Interviewer: The target is an AsnC family transcriptional regulator from Actinomycetota, with this sequence: MITGYRATVDLRALNRPVQALLAVRIRPPSREVIEGFKTYLMTLPEVLSVYVVAGSDDFLVHVAVPDVDRLHAFLMDRFSGRREVVDFRSSIIYQHVAGEAIAPLE

The starting minibinder is: ESERERQRRRNREAAREGLRRAAENGEDAITFNIEGVQYTLPIPPDLDEARRAADAIVRMMAELAGGDEDEYRRLYEEVLERIRERQQ

Here is the predicted structure of the unmutated complex.
Amino acid sequence: MITGYRATVDLRALNRPVQALLAVRIRPPSREVIEGFKTYLMTLPEVLSVYVVAGSDDFLVHVAVPDVDRLHAFLMDRFSGRREVVDFRSSIIYQHVAGEAIAPLE
Amino acid sequence: ESERERQRRRNREAAREGLRRAAENGEDAITFNIEGVQYTLPIPPDLDEARRAADAIVRMMAELAGGDEDEYRRLYEEVLERIRERQQ
Repeated sequence: MITGYRATVDLRALNRPVQALLAVRIRPPSREVIEGFKTYLMTLPEVLSVYVVAGSDDFLVHVAVPDVDRLHAFLMDRFSGRREVVDFRSSIIYQHVAGEAIAPLE
Repeated sequence: ESERERQRRRNREAAREGLRRAAENGEDAITFNIEGVQYTLPIPPDLDEARRAADAIVRMMAELAGGDEDEYRRLYEEVLERIRERQQ
């Protein structure tokens, strides 16, 4: 079932060539806090995708920004001061390779 | 000395320590904290790829932490040497 269509976009053309993957741990990891944080992340224009995960982290967040100064400011302004955020780590993305086709697997 | 100057010094020291730790422990990433934010710069596991990534890694470190790209490059060479030694 196809649930929608998306165009592939060149992030450099959108002035967003610097990418990072954020691993975020929140407290408490209750339904209310998780949903609230998810809703918050969806308001942030820097955010491309949000993944709610199980394990040592609660969220993986893919972001794209114009430059390193903007990445740092974004992280400081939007994550460092939030009560529910226990910690987060930012992994710089050097390369992103998307799959070309989506097909059923056996 | 101003608070800003002290912060810049702390940033550079954090980046240097991250590189030294990666070399000392043979880690697969350089990890350091800049003003409360933890950054991770993965090192490709293949030595030739890790060498080719040096310019990008060193430039990103200088952009994040400030400081001298030549100093970061010298420390990164130590990381590469430790990776090479562990693969033998």

Designer: All the structures and binding effects we discuss are computed, not measured.

Interviewer: The first step is Y39->R in the binder. What happens?

Designer: It is predicted to weaken binding. An aromatic ring on the binder's second strand becomes a flexible, charged chain. Neither version has a reliable placement on the target, so contacts cannot explain the result.

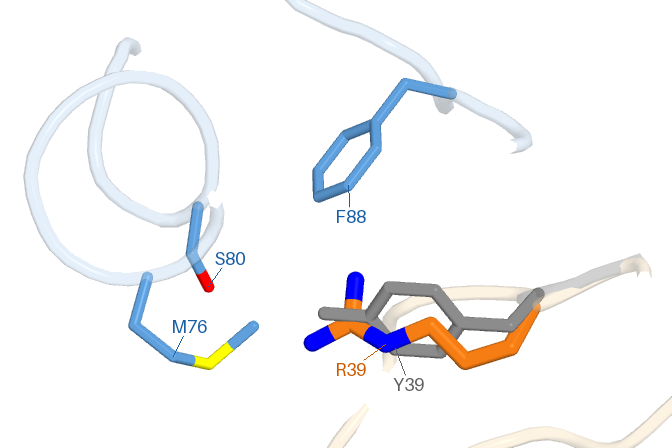
Y39->R near target M76, S80 and F88, with the old binder laid onto the new pose, the old side chain gray, the new one orange and target residues blue. Dashes in these pictures mark polar contacts in a single prediction; the text follows the consensus of the predictions, so the two can differ.

Interviewer: What about E35->K?

Designer: This replacement is also predicted to weaken binding. It reverses a charge in a binder loop, but the pose stays too uncertain to say what that charge meets.

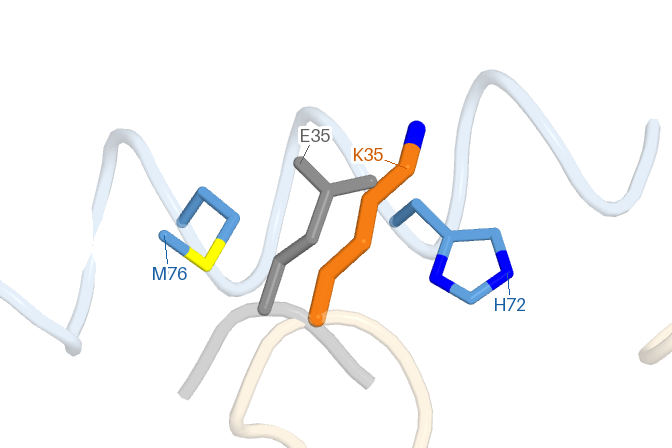
E35->K with target H72 and M76.

Interviewer: And Y39->W?

Designer: Weaker binding is predicted. Tryptophan keeps the strand position aromatic, adds bulk and lacks the hydroxyl. Again, there is no dependable interface to interpret.

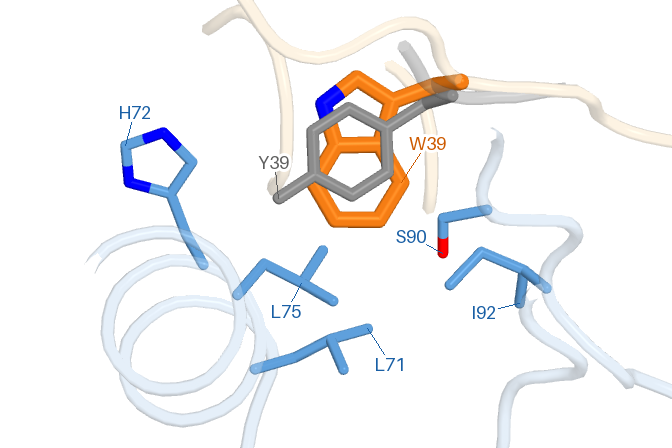
Y39->W with target L71, H72, L75, S90 and I92.

Interviewer: What does V37->H do?

Designer: It is predicted to weaken binding. A small hydrophobic side chain on the same strand becomes a polar ring, and the binder's placement remains unresolved.

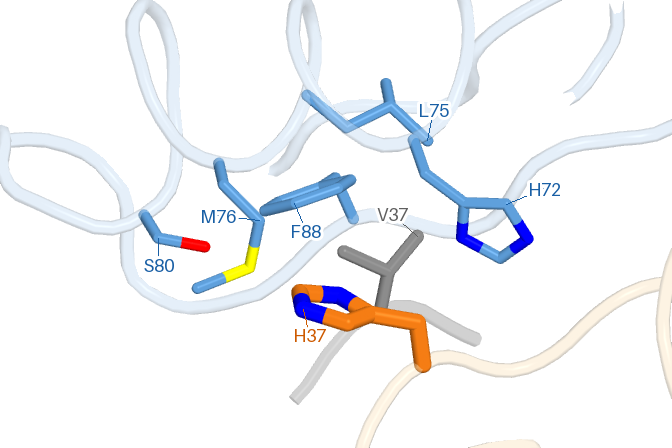
V37->H among target H72, L75, M76 and F88.

Interviewer: And V37->D?

Designer: That too is predicted to weaken binding, so the starting design remains the current lead. Both results suggest that position 37 prefers a nonpolar residue, though neither gives a trustworthy pose.

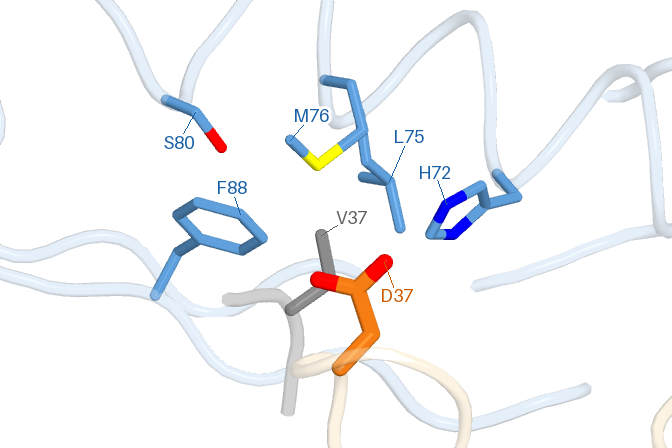
V37->D among target H72, L75, M76 and F88.

Interviewer: How does E63->V fare?

Designer: Predicted binding is about unchanged, and the replacement is not kept. A defined pose does emerge, with the valine, on the binder's second helix, resting against target V68 and D69.

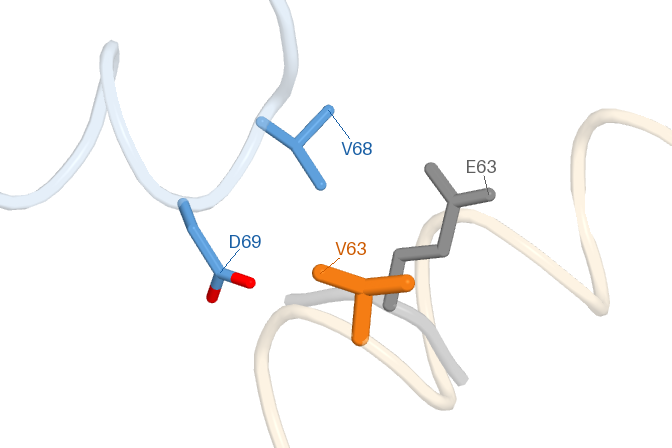
E63->V beside target V68 and D69.

Interviewer: What about E35->D + E63->R?

Designer: The pair is predicted to strengthen binding greatly, and this design becomes the current lead. The binder now has a clear placement. Its D35 hydrogen-bonds to target H72 and touches M76, while its R63 lies against target V68 and forms a salt bridge with D69. The original glutamate may have repelled D69, but the replacements arrive together, so neither gets sole credit.

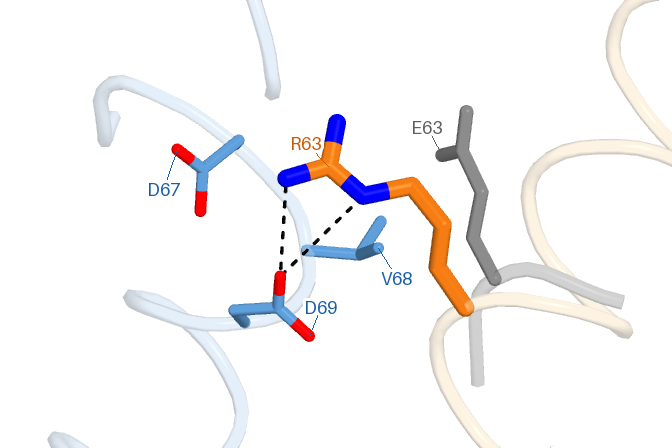
E63->R beside target D67, V68 and D69.

Interviewer: From there, what does D35->L + T40->Y do?

Designer: It is predicted to weaken binding sharply, and the pose becomes uncertain. Leucine cannot make the hydrogen bond from binder D35 to target H72. Binder T40 touches target S91 and pairs its backbone with S90 and I92, an arrangement that a bulky tyrosine might disturb. Either replacement could be responsible.

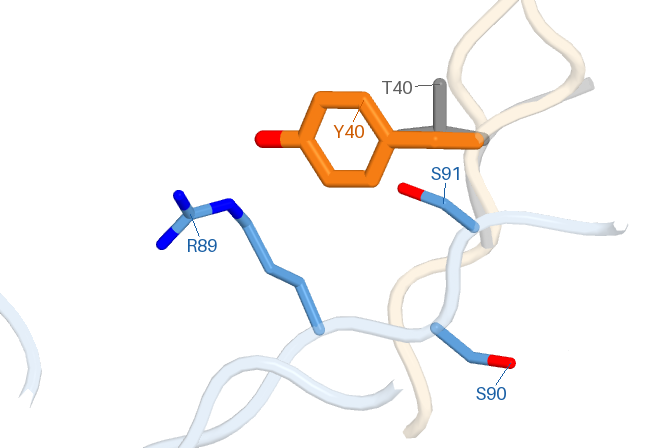
T40->Y alongside target R89, S90 and S91.

Interviewer: And Y39->F?

Designer: Much weaker binding is predicted. In the current lead, Y39 nestles among target L71, H72, L75 and S90 and hydrogen-bonds to H72. Phenylalanine lacks only the hydroxyl, yet the binder loses its settled placement. I infer that this hydrogen bond matters and that a ring alone is insufficient.

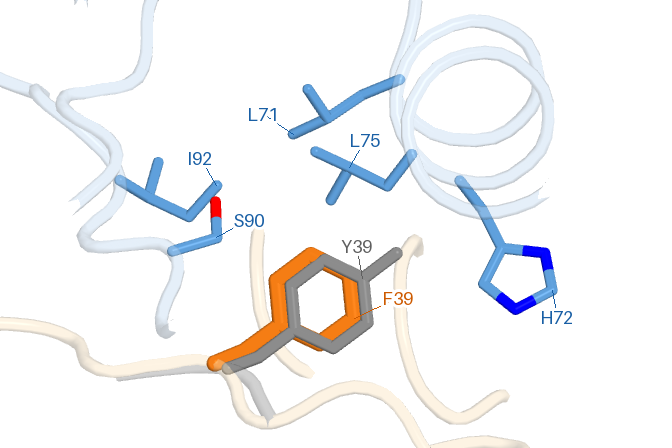
Y39->F with target L71, H72, L75, S90 and I92.

Interviewer: What happens with E49->I?

Designer: It is predicted to weaken binding. Neither side chain at this position on the second helix touches the target consistently. Binder I57 gains a contact with target Y94, so the contacts do not explain the decline.

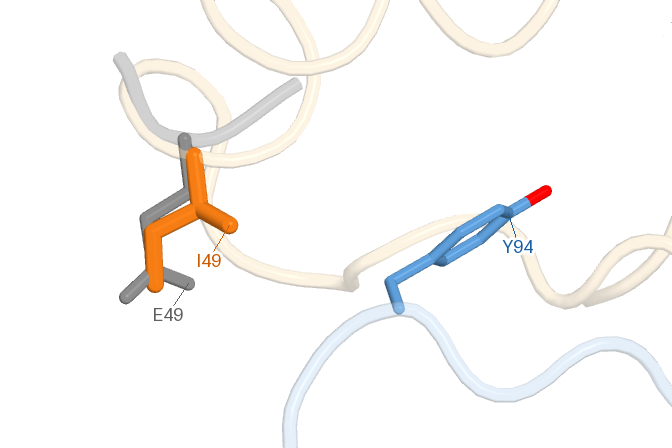
E49->I shown with target Y94.

Interviewer: How about I34->T + Y39->N?

Designer: This step is predicted to weaken binding greatly. Binder I34, on the first strand, leans on target H72, as does binder Y39. With smaller polar residues at both positions, no reliable pose remains. Asparagine can form hydrogen bonds but probably lacks the reach and surface of tyrosine, although its effect cannot be separated from the threonine's.

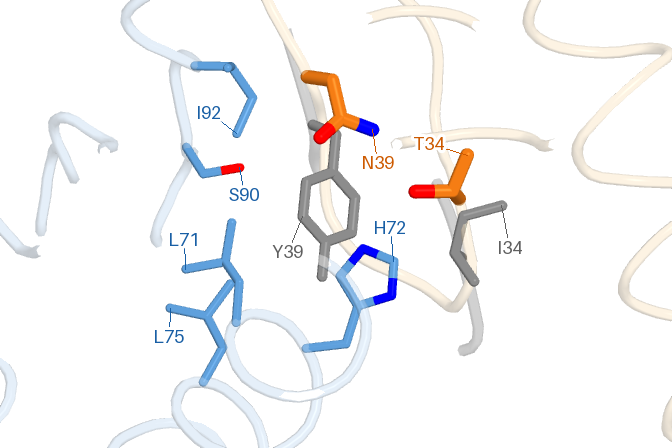
I34->T + Y39->N with target L71, H72, L75, S90 and I92.

Interviewer: What does P42->F do?

Designer: It is predicted to strengthen binding, and it joins D35 and R63 in the current lead. Proline on the second strand already touches target Y94. Phenylalanine keeps that contact, and binder Y39 now also reaches target I92. An aromatic ring may suit Y94 better, and removing proline may let the strand settle more favorably.

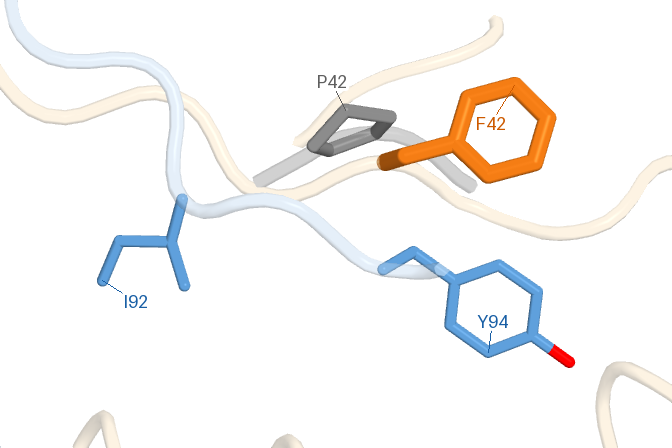
P42->F near target I92 and Y94.

Interviewer: And L41->Q?

Designer: The prediction is a large weakening of binding. Leucine on the second strand sits against target I92, whereas glutamine hydrogen-bonds to that residue's backbone. Binder T40 and F42 gain interactions with target S91, but T40 loses its backbone pairing with I92, and binder Y39 loses target L71 and I92. The new polar bonds seem a poor trade for the original packing and strand alignment.

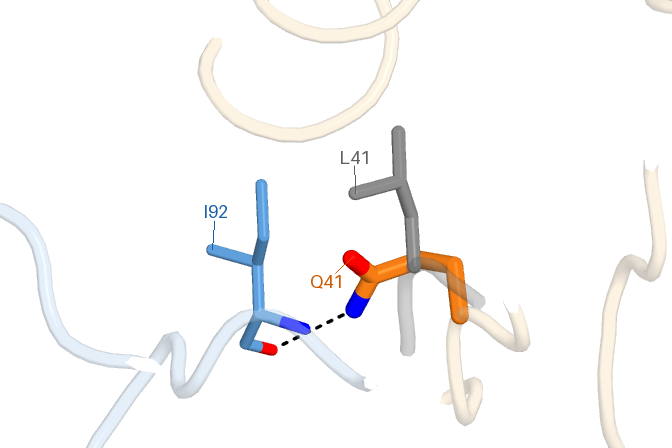
L41->Q beside target I92.

Interviewer: What about P44->I?

Designer: It is predicted to weaken binding markedly. Either residue at this loop position touches target Y94, but the surroundings change. Binder F42 leaves Y94 for target S91, binder I57 meets Y94, and binder Y39 loses target L71 and I92. Proline's rigidity may help hold the preceding strand in place.

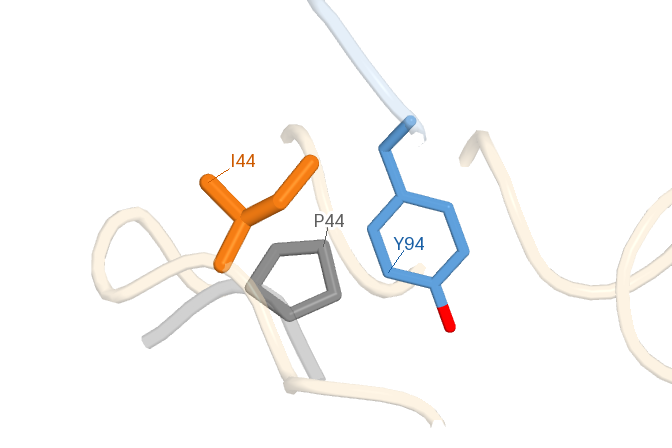
P44->I beside target Y94.

Interviewer: How does L64->E turn out?

Designer: Binding is predicted to be far weaker. Leucine on the second helix rests against target V68 and H72, and with glutamate the placement becomes doubtful. Burying a charge against a hydrophobic side chain like V68 is probably costly.

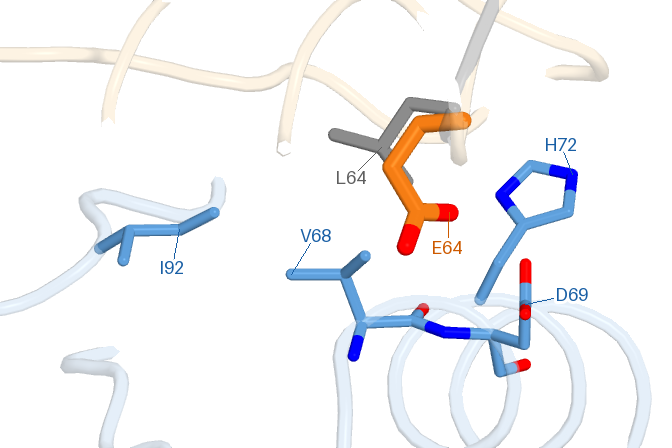
L64->E, with the variant laid onto the earlier design's pose, near target V68, D69, H72 and I92.

Interviewer: And P44->M?

Designer: It is predicted to weaken binding greatly. Methionine still touches target Y94, but binder F42 loses that residue and binder Y39 loses target L71. Both losses also occur with isoleucine, which suggests that proline contributes a backbone shape that hydrophobicity cannot replace.

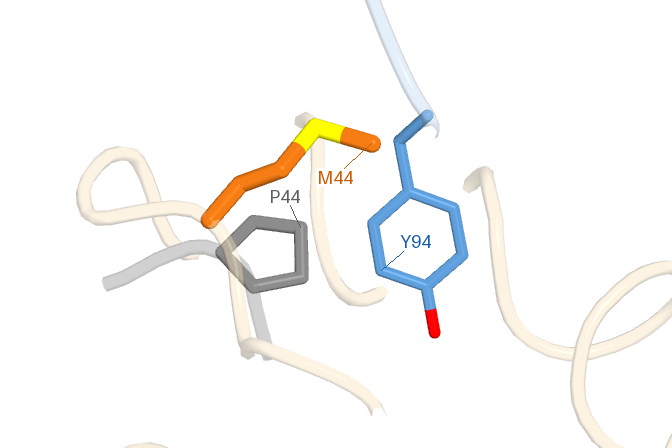
P44->M beside target Y94.

Interviewer: What comes of V37->I?

Designer: This replacement is predicted to strengthen binding and is carried into the current lead. Valine contacts target H72, L75 and F88, and isoleucine keeps these while reaching M76. Its extra carbon plausibly fills this largely hydrophobic patch better, while its branched shape still suits a strand. That fits the earlier setbacks with histidine and aspartate.

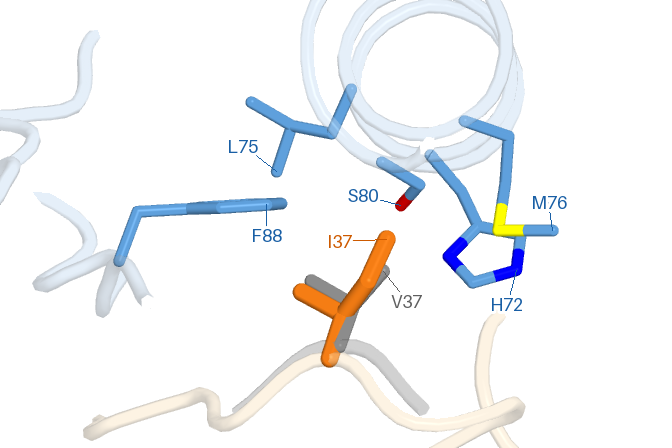
V37->I among target H72, L75, M76 and F88.

Interviewer: And F42->Y?

Designer: Predicted binding stays about the same, so phenylalanine remains. Both rings lie against target Y94, and the added hydroxyl appears to contribute little.

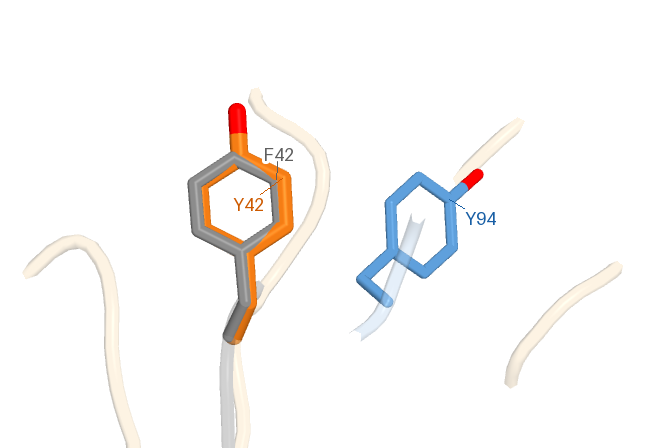
F42->Y beside target Y94.

Interviewer: What about P44->A + R63->Q?

Designer: Together they are predicted to weaken binding severely. Alanine still touches target Y94 and glutamine still touches target V68, but the salt bridge to D69 disappears. That loss may matter, yet other replacements of binder P44 are very damaging alone, so the blame cannot be assigned.

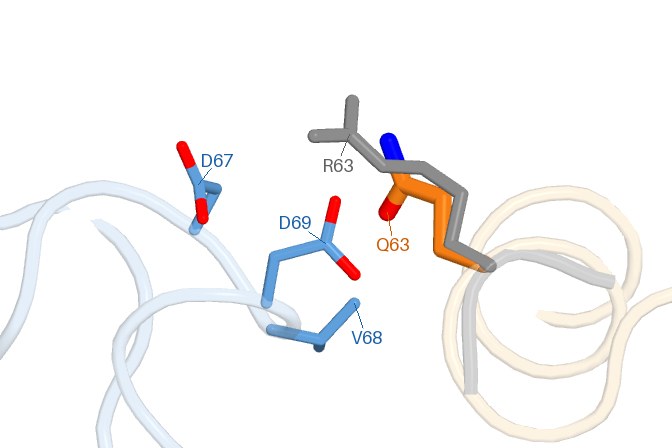
R63->Q beside target D67, V68 and D69.

Interviewer: Which design is best overall?

Designer: The one carrying E35->D + V37->I + P42->F + E63->R, which is predicted to bind far more strongly than the start. Its sequence is: ESERERQRRRNREAAREGLRRAAENGEDAITFNIDGIQYTLFIPPDLDEARRAADAIVRMMARLAGGDEDEYRRLYEEVLERIRERQQ

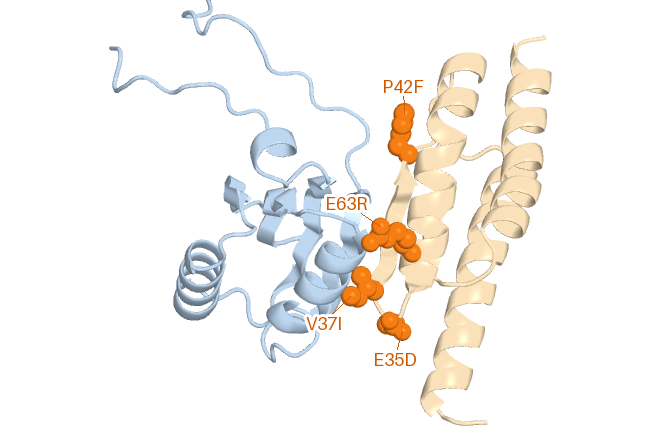
The whole final complex, with the target pale blue, the binder pale orange and side chains that differ from the start as orange spheres.

Interviewer: So what does this target want from a binder?

Designer: The predictions favor a binder strand paired with the target's strand, with the backbone of binder Q38 and T40 bonding to target S90, and T40 also to I92. Along that binder strand, they favor isoleucine at 37 for the patch around target L75, M76 and F88, and tyrosine at 39 for both packing and a hydrogen bond to target H72. Leucine at 41 covers target I92, while phenylalanine or tyrosine at 42, followed by proline at 44 in the loop, meets target Y94.

Against the target's helix, the modelled interface places binder I34 on H72 and binder M60 and L64 on V68. Binder D35 and R63, favored as a pair, add a hydrogen bond to target H72 and a salt bridge to target D69.

The predictions argue against polar or charged replacements at binder positions 37, 41 and 64, and against giving up Y39 or P44. They favor fuller nonpolar packing that leaves the strand pairing and the hydrogen bonds to target H72 intact.